# Tuning a nanobody against Methylobacterium FlaF

The target is the flagellar protein FlaF from Methylobacterium, possibly a single domain of it: MSYGASAYARVAQTALSPREAEAAVLIKAAGRLQTIQEDWQNQSGALNEALNFNQKVWTIIAGAATAPESQLPIEIKTSIAELSTFVFKRMIDTMIDPKAEKLSALININHQIAAGLRT

The starting nanobody, numbered sequentially rather than by an antibody scheme: QVQLVETGGGLVQAGGSLRLSCAASGNILSIIYAGWFRQAPGKQRELVAAIFGDGETKYADSVKGRFTISRDNTKGSVYLQMNSLKPEDTAVYYCAAPIKDTSGIIGQYWGRGTQVTVSS

This is the structural model for those sequences.
């Protein structure tokens, strides 16, 4: 599902536009959360670090979307603004009451936004 | 430059109350959410309460019914009212927020913390 995530990522990051770099980091954050979700019993100790990483990514994405110089289509800007509140709320809720199923929305949103940034 | 400063900590007897304040200053355009975290000696920092732009709040189970987070949008301040304090509430309390400055840059900011000590 990710666009050549392992060996491809280092080369693509040096050749990609800023929007492609944002998409790649969203996919990376989703991948870390997915690894934890799929092996919750052994990996849930890494949950808060993975959520903090996703929070840093979304802080950057939300900042980019609201910046005056942003070239993103208005529909994408609006979607990012609306979703950022949900993402931050879900991350806080998951930190307070950890459950693997709460990660699904975060993973899915990251993939959807990353796909939008690439089109 | 954006700064967060906590005040209101101190020593209080069990059953007492304290009100913490977090003042945000600098070139602030908007705040997505504000949260209070705490860290007791030898423990990891934990989220205590959060308030979002739409007014929704969330609380750790250990403080529900005793703590109230609120925000004064006019002053740009965030508060944590702590009632019925227990010795296990003893910690350094930090406010934190993702803040958009007037240059459009969003960063995650933390205050320096304020000590709360609850004696039995």
């Amino acid at each position: 599902m990710s666009y050549g995530a392992s060996a491809y990522a280092r080369v693509a990051q040096t050749a990609l536009s800023p929007r492609e770099a944002e998409a790649a980091v969203l996919i990376k954050a989703a991948g870390r959360l997915q690894t934890i979700q799929e092996d919750w019993q052994n990996q849930s100790g890494a949950l808060n670090e993975a959520l903090n990483f996703n929070q840093k990514v979304w802080t950057i994405i939300a900042g980019a979307a609201t910046a005056p110089e942003s070239q993103l289509p208005i529909e994408i800007k609006t979607s990012i603004a609306e979703l950022s509140t949900f993402v931050f709320k879900r991350m806080i809720d998951t930190m307070i009451d950890p459950k693997a199923e709460k990660l699904s929305a975060l993973i899915n949103i990251n993939h959807q936004i990353a796909a939008g940034l690439r089109t | 430059q954006v700064q967060l400063v906590e005040t209101g900590g101190g020593l209080v007897q069990a059953g007492g109350s304290l009100r913490l304040s977090c003042a945000a200053s600098g070139n602030i355009l908007s705040i997505i959410y504000a949260g209070w975290f705490r860290q007791a000696p030898g423990k990891q920092r934990e989220l205590v309460a959060a308030i979002f732009g739409d007014g929704e709040t969330k609380y750790a189970d250990s403080v529900k019914g005793r703590f109230t987070i609120s925000r004064d949008n006019t002053k740009g301040s965030v508060y944590l009212q702590m009632n019925s304090l227990k010795p296990e509430d003893t910690a350094v309390y930090y406010c934190a927020a993702p803040i958009k400055d007037t240059s459009g840059i969003i960063g995650q900011y933390w205050g320096r913390g304020t000590q709360v000590t609850v004696s039995s």

All structures here, and all verdicts on whether binding rises, falls or holds, are computed rather than measured.

## 1. K58N

The binder's K58, in CDR2, forms a salt bridge with target D93 and rests against target I96. Can the shorter, neutral side chain of K58N serve there?

The candidate underperforms the starting design in silico, and its position on FlaF becomes uncertain. Asparagine probably lacks the charge and reach to pair with D93.

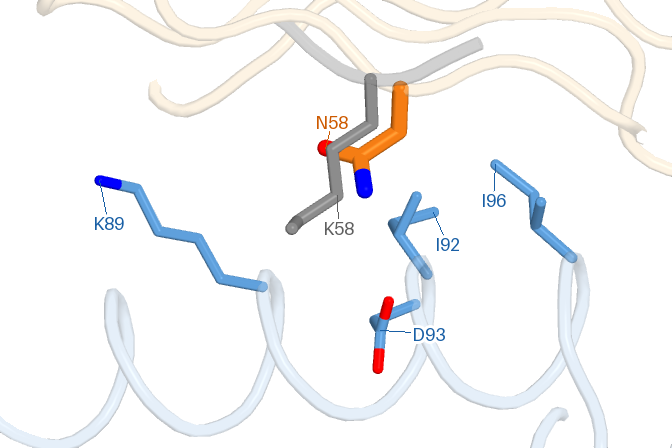
K58N near target K89, I92, D93 and I96, with the old side chain gray, the new one orange and target residues blue. Dashes in these pictures mark polar contacts in a single prediction; a bond that most other predictions lack is treated as absent in the text.

## 2. E56D

E56, in the binder's CDR2, has no consistent partner on the target. What happens when E56D keeps its charge but shortens it by one carbon?

In silico, this candidate underperforms, with no reliable placement. The contacts offer no explanation.

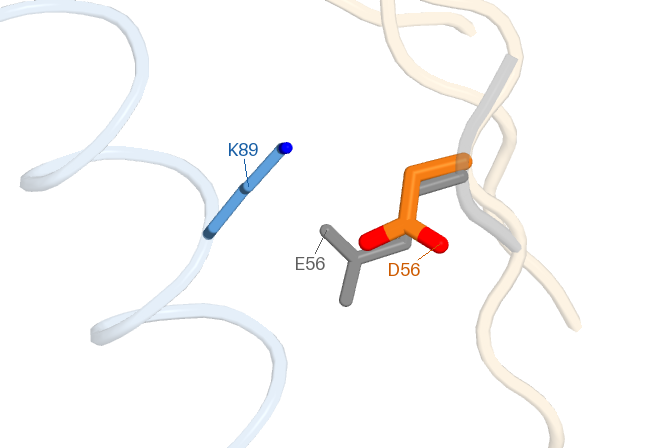
E56D near target K89, overlaid on the earlier design's pose.

## 3. K58E

How does K58E fare, reversing the charge of the binder lysine that meets target D93 and I96?

It underperforms in silico, so the starting design remains the running best. No dependable binding mode emerges, plausibly because an attractive charge pair becomes a repulsive one.

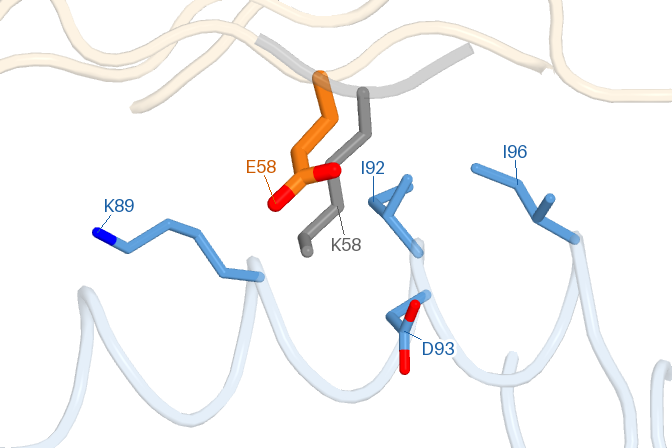
K58E near target K89, I92, D93 and I96.

## 4. I32L, D54S and P98A

The binder's I32 (CDR1), D54 (CDR2) and P98 (CDR3) all lack lasting target contacts. What follows from combining I32L, D54S and P98A?

The candidate roughly matches the running best in silico and is not kept. The nanobody shifts: A98 grazes target T85, while L32 and S54 stay unengaged. Binder Y33 trades its hydrogen bond to target Q55 and its contact with I92 for packing against T85, and framework F37 meets target F88 and M91. Gains and losses may cancel.

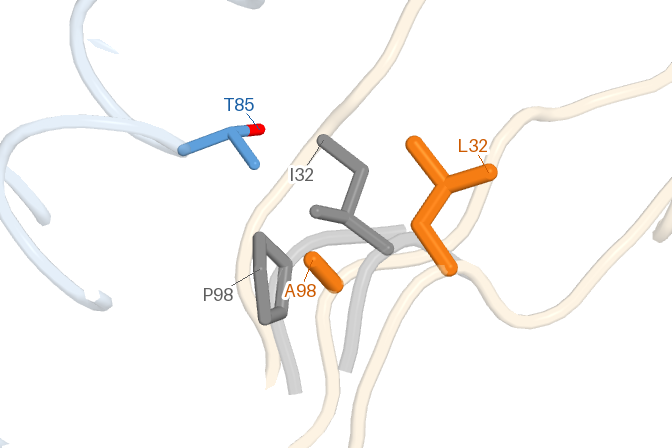
I32L and P98A with target T85, the old binder overlaid on the new pose.

## 5. K100R

K100, in the binder's CDR3, holds no persistent target contact. Does K100R, another positive side chain, make a difference?

This candidate outperforms the starting design in silico and becomes the running best. R100 hydrogen-bonds to target T66, as does the backbone of binder G104. Arginine's longer reach and broad hydrogen-bonding tip likely help anchor the loop.

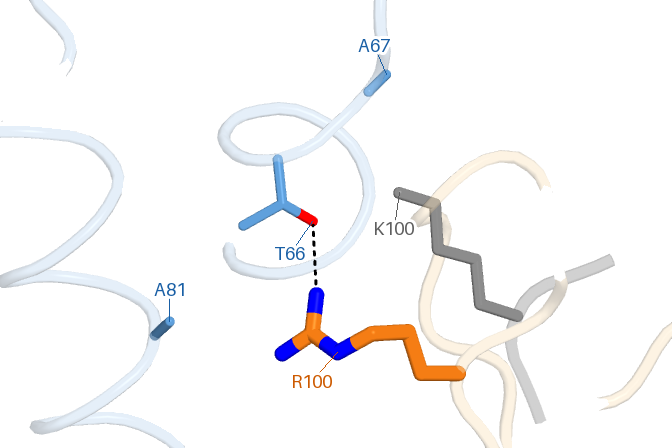
K100R near target T66, A67 and A81.

## 6. K58S

In the running best, binder K58 lies against target D93 and pairs with its charge. Can the small hydroxyl of K58S substitute?

It underperforms by a wide margin in silico, leaving the complex poorly defined. Serine is presumably too short, and it cannot form a salt bridge.

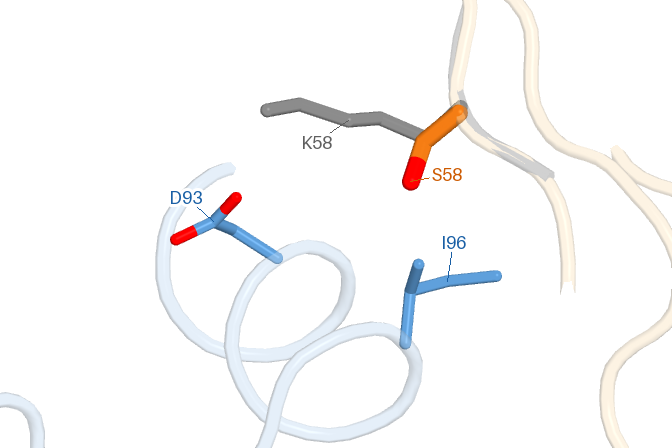
K58S near target D93 and I96, overlaid on the earlier design's pose.

## 7. G107S

The binder's G107, in CDR3, only brushes target T59. What does adding a side chain through G107S achieve?

Performance is essentially level in silico, and glycine stays. S107 finds no regular partner, and binder G104 loses its backbone hydrogen bond to target T66, suggesting that this bond is dispensable.

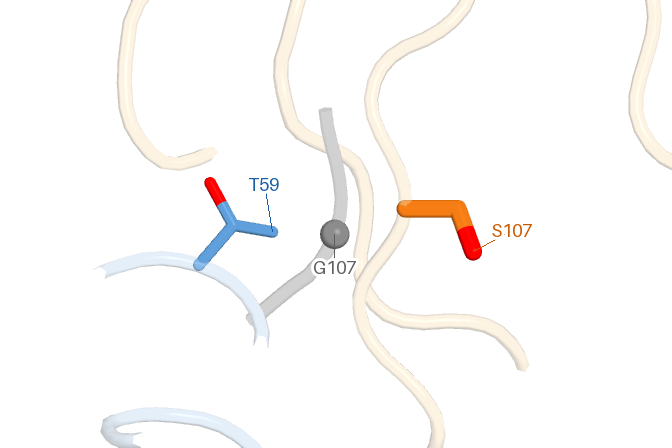
G107S near target T59.

## 8. K58H

Can the polar ring introduced by K58H take over the binder lysine's salt bridge and packing with target D93?

In silico the candidate badly underperforms, and its docking is uncertain. Histidine is shorter and mostly uncharged at neutral pH, so it probably shares the shortcomings of asparagine and serine.

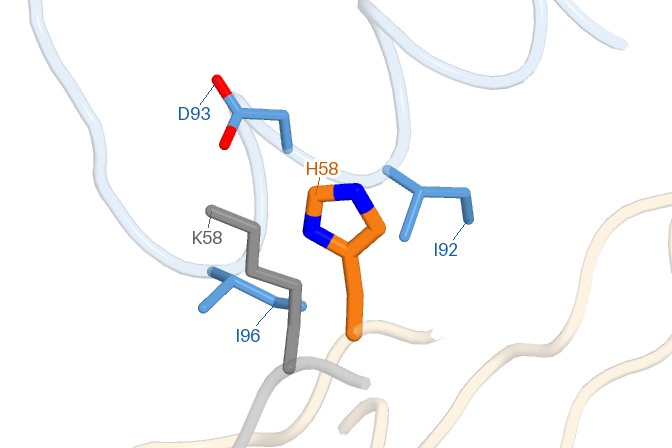
K58H near target I92, D93 and I96.

## 9. I32Y, K58G and I106G

Binder I32 now sits against target F88, K58 pairs with D93, and I106 in CDR3 covers target A62 and G63. What comes of I32Y, K58G and I106G together?

The combination underperforms in silico, without a trustworthy pose. Losing lysine is a likely contributor, but the added bulk at 32 and the missing side chain at 106 could also matter.

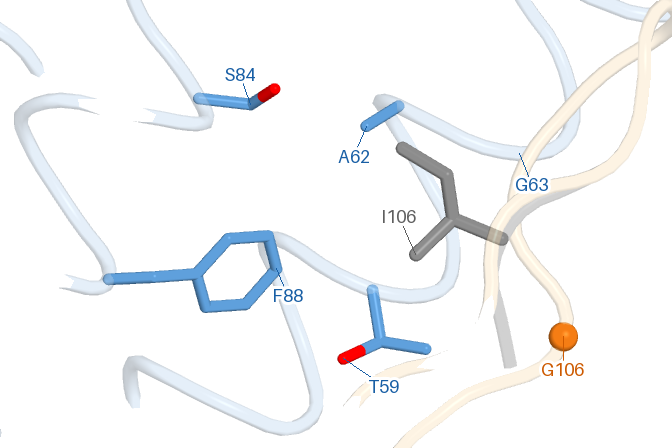
I106G near target T59, A62, G63, S84 and F88, overlaid on the earlier design's pose.

## 10. Y33W, R100I and G107Q

Binder Y33, in CDR1, hydrogen-bonds to target Q55 and contacts F88 and I92. R100 bonds to target T66, and G107 skims T59. How does a candidate with Y33W, R100I and G107Q compare?

It heavily underperforms the running best in silico, and no clear binding mode remains. Isoleucine cannot reproduce arginine's side-chain hydrogen bond, although no mutation is isolated here.

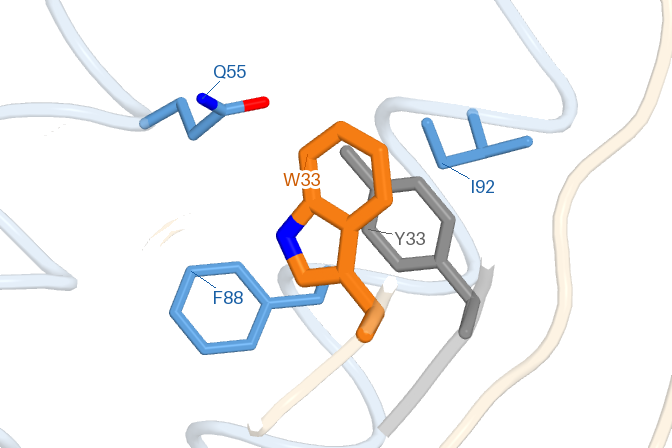
Y33W near target Q55, F88 and I92.

## 11. I32R

What if I32R puts a long, charged side chain where the binder's isoleucine meets target F88?

The candidate underperforms in silico and cannot be placed with confidence. This spot may prefer a compact nonpolar residue, consistent with leucine being tolerated in candidate 4.

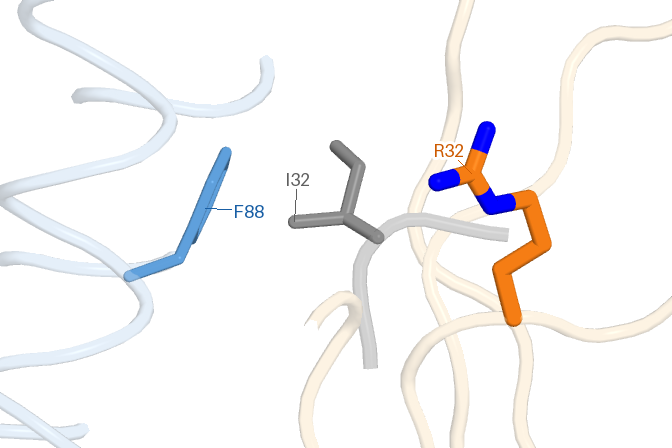
I32R near target F88, overlaid on the earlier design's pose.

## 12. P98L

In the running best, binder P98 leans on target F88. What does P98L do by exchanging the rigid ring for a longer nonpolar side chain?

It outperforms by a large margin in silico, and L98 joins R100 in the running best. Leucine spans target Q55, T59 and F88, probably filling space that proline leaves open. Binder Y33 moves its packing from target F88 to Q55, and G104's backbone bond to T66 disappears.

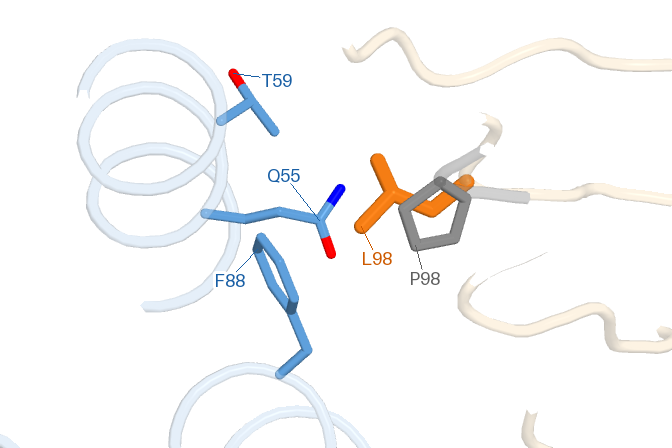
P98L near target Q55, T59 and F88.

## 13. L98I

Binder L98 nestles among target Q55, T59 and F88. Is its isomer, introduced by L98I, interchangeable with it?

This candidate sharply underperforms in silico. I98 touches the same residues, and only binder Y33's packing against Q55 is lost, so the contacts hardly explain the drop. Isoleucine's branch near the backbone may fit poorly.

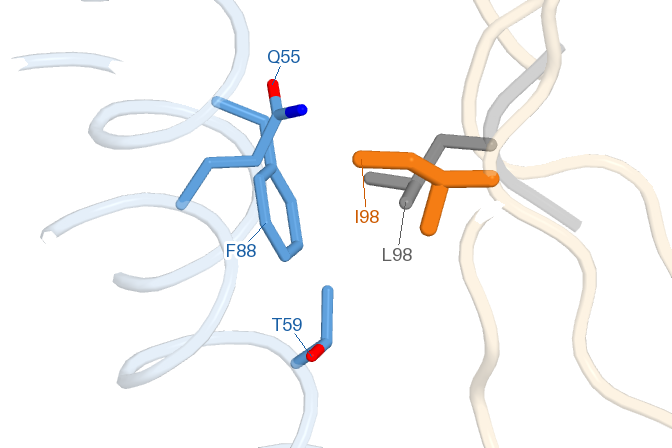
L98I near target Q55, T59 and F88.

## 14. Y33L, K58R and L98Y

Binder Y33 engages target Q55 and I92, K58 meets D93 and I96, and L98 contacts Q55, T59 and F88. What results from Y33L, K58R and L98Y?

In silico, the trio greatly underperforms, and its pose is unresolved. L33 lacks a hydrogen-bonding side chain, and Y98 may be too bulky. Arginine keeps the charge at 58, but its own effect cannot be separated.

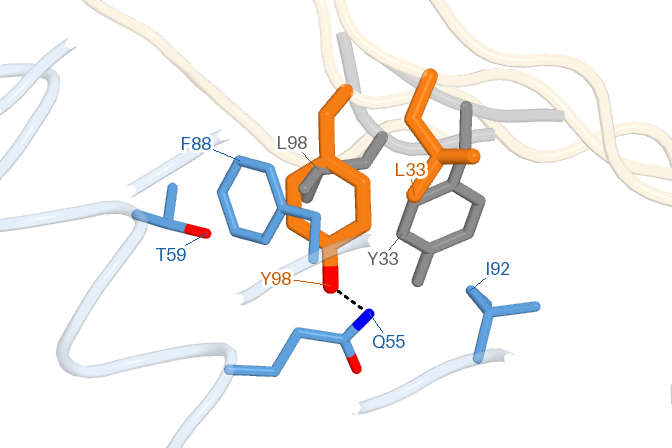
L98Y and Y33L near target Q55, T59, F88 and I92.

## 15. Y33W, G104H and G107D

Binder Y33 hydrogen-bonds to target Q55 and lies against Q55 and I92. In CDR3, G104 lightly touches target G63, while G107 has no stable partner. How do Y33W, G104H and G107D perform together?

They outperform the running best in silico, and all are carried forward. W33 retains the Q55 hydrogen bond and I92 contact. H104 settles against target loop residues A67 and P68, D107 forms a salt bridge with target K56, and framework L47 gains contact with target M95. The added surface and charge pairing plausibly help, though no single mutation can be credited. Tryptophan at 33 is evidently tolerated here, despite appearing in candidate 10.

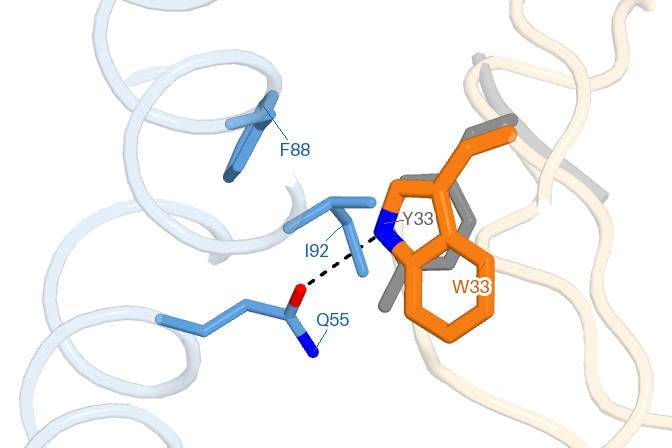
Y33W near target Q55, F88 and I92.

## 16. I31F

The binder's I31, in CDR1, has no sustained target contact. Does the larger ring of I31F change anything?

The candidate performs about equally in silico, and isoleucine stays. F31 also makes no lasting contact, probably because it sits too far from FlaF.

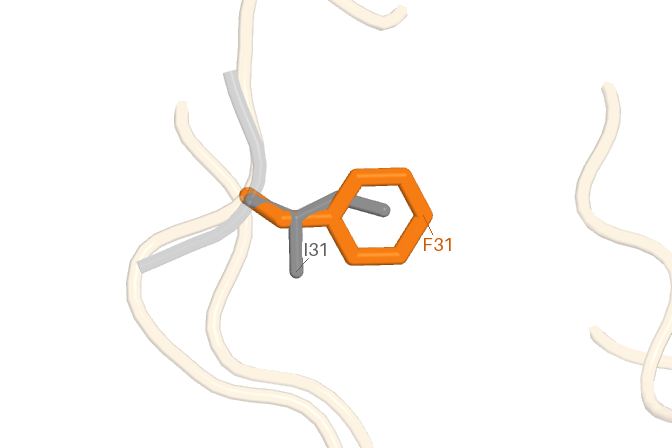
I31F, with no target residue close enough to draw.

## What FlaF wants from a binder

The overall best is candidate 15, carrying Y33W, P98L, K100R, G104H and G107D. It far outperforms the start in silico, with a confidently predicted interface.

Its sequence is: QVQLVETGGGLVQAGGSLRLSCAASGNILSIIWAGWFRQAPGKQRELVAAIFGDGETKYADSVKGRFTISRDNTKGSVYLQMNSLKPEDTAVYYCAALIRDTSHIIDQYWGRGTQVTVSS

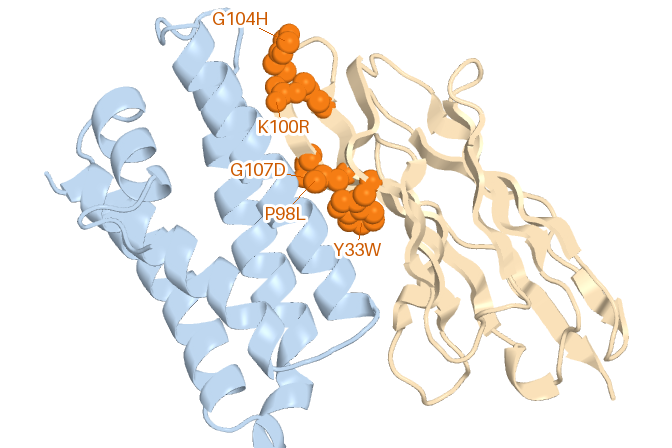
The final complex, with the target pale blue, the binder pale orange and side chains that differ from the start as orange spheres.

The predictions favor nonpolar coverage of FlaF's helices. Binder I32 and L98 meet target F88, while W33, F37, L47 and F52 collectively cover I92, M95 and I96. Binder I106 lies over target T59, A62 and G63, with H104 reaching A67 and P68. Shape appears crucial at 98, where leucine is favored over both proline and isoleucine.

Around this surface, the predictions favor matched polar partners. Binder K58 pairs with target D93, D54 and E56 with target K89, and D107 with target K56. Binder R100 hydrogen-bonds to target T66, and W33 and Q108 to target Q55.

They disfavor neutral or acidic residues at binder position 58, arginine at 32, and aspartate at 56, which may fall short of target K89. Extra bulk at 31 brings no predicted benefit.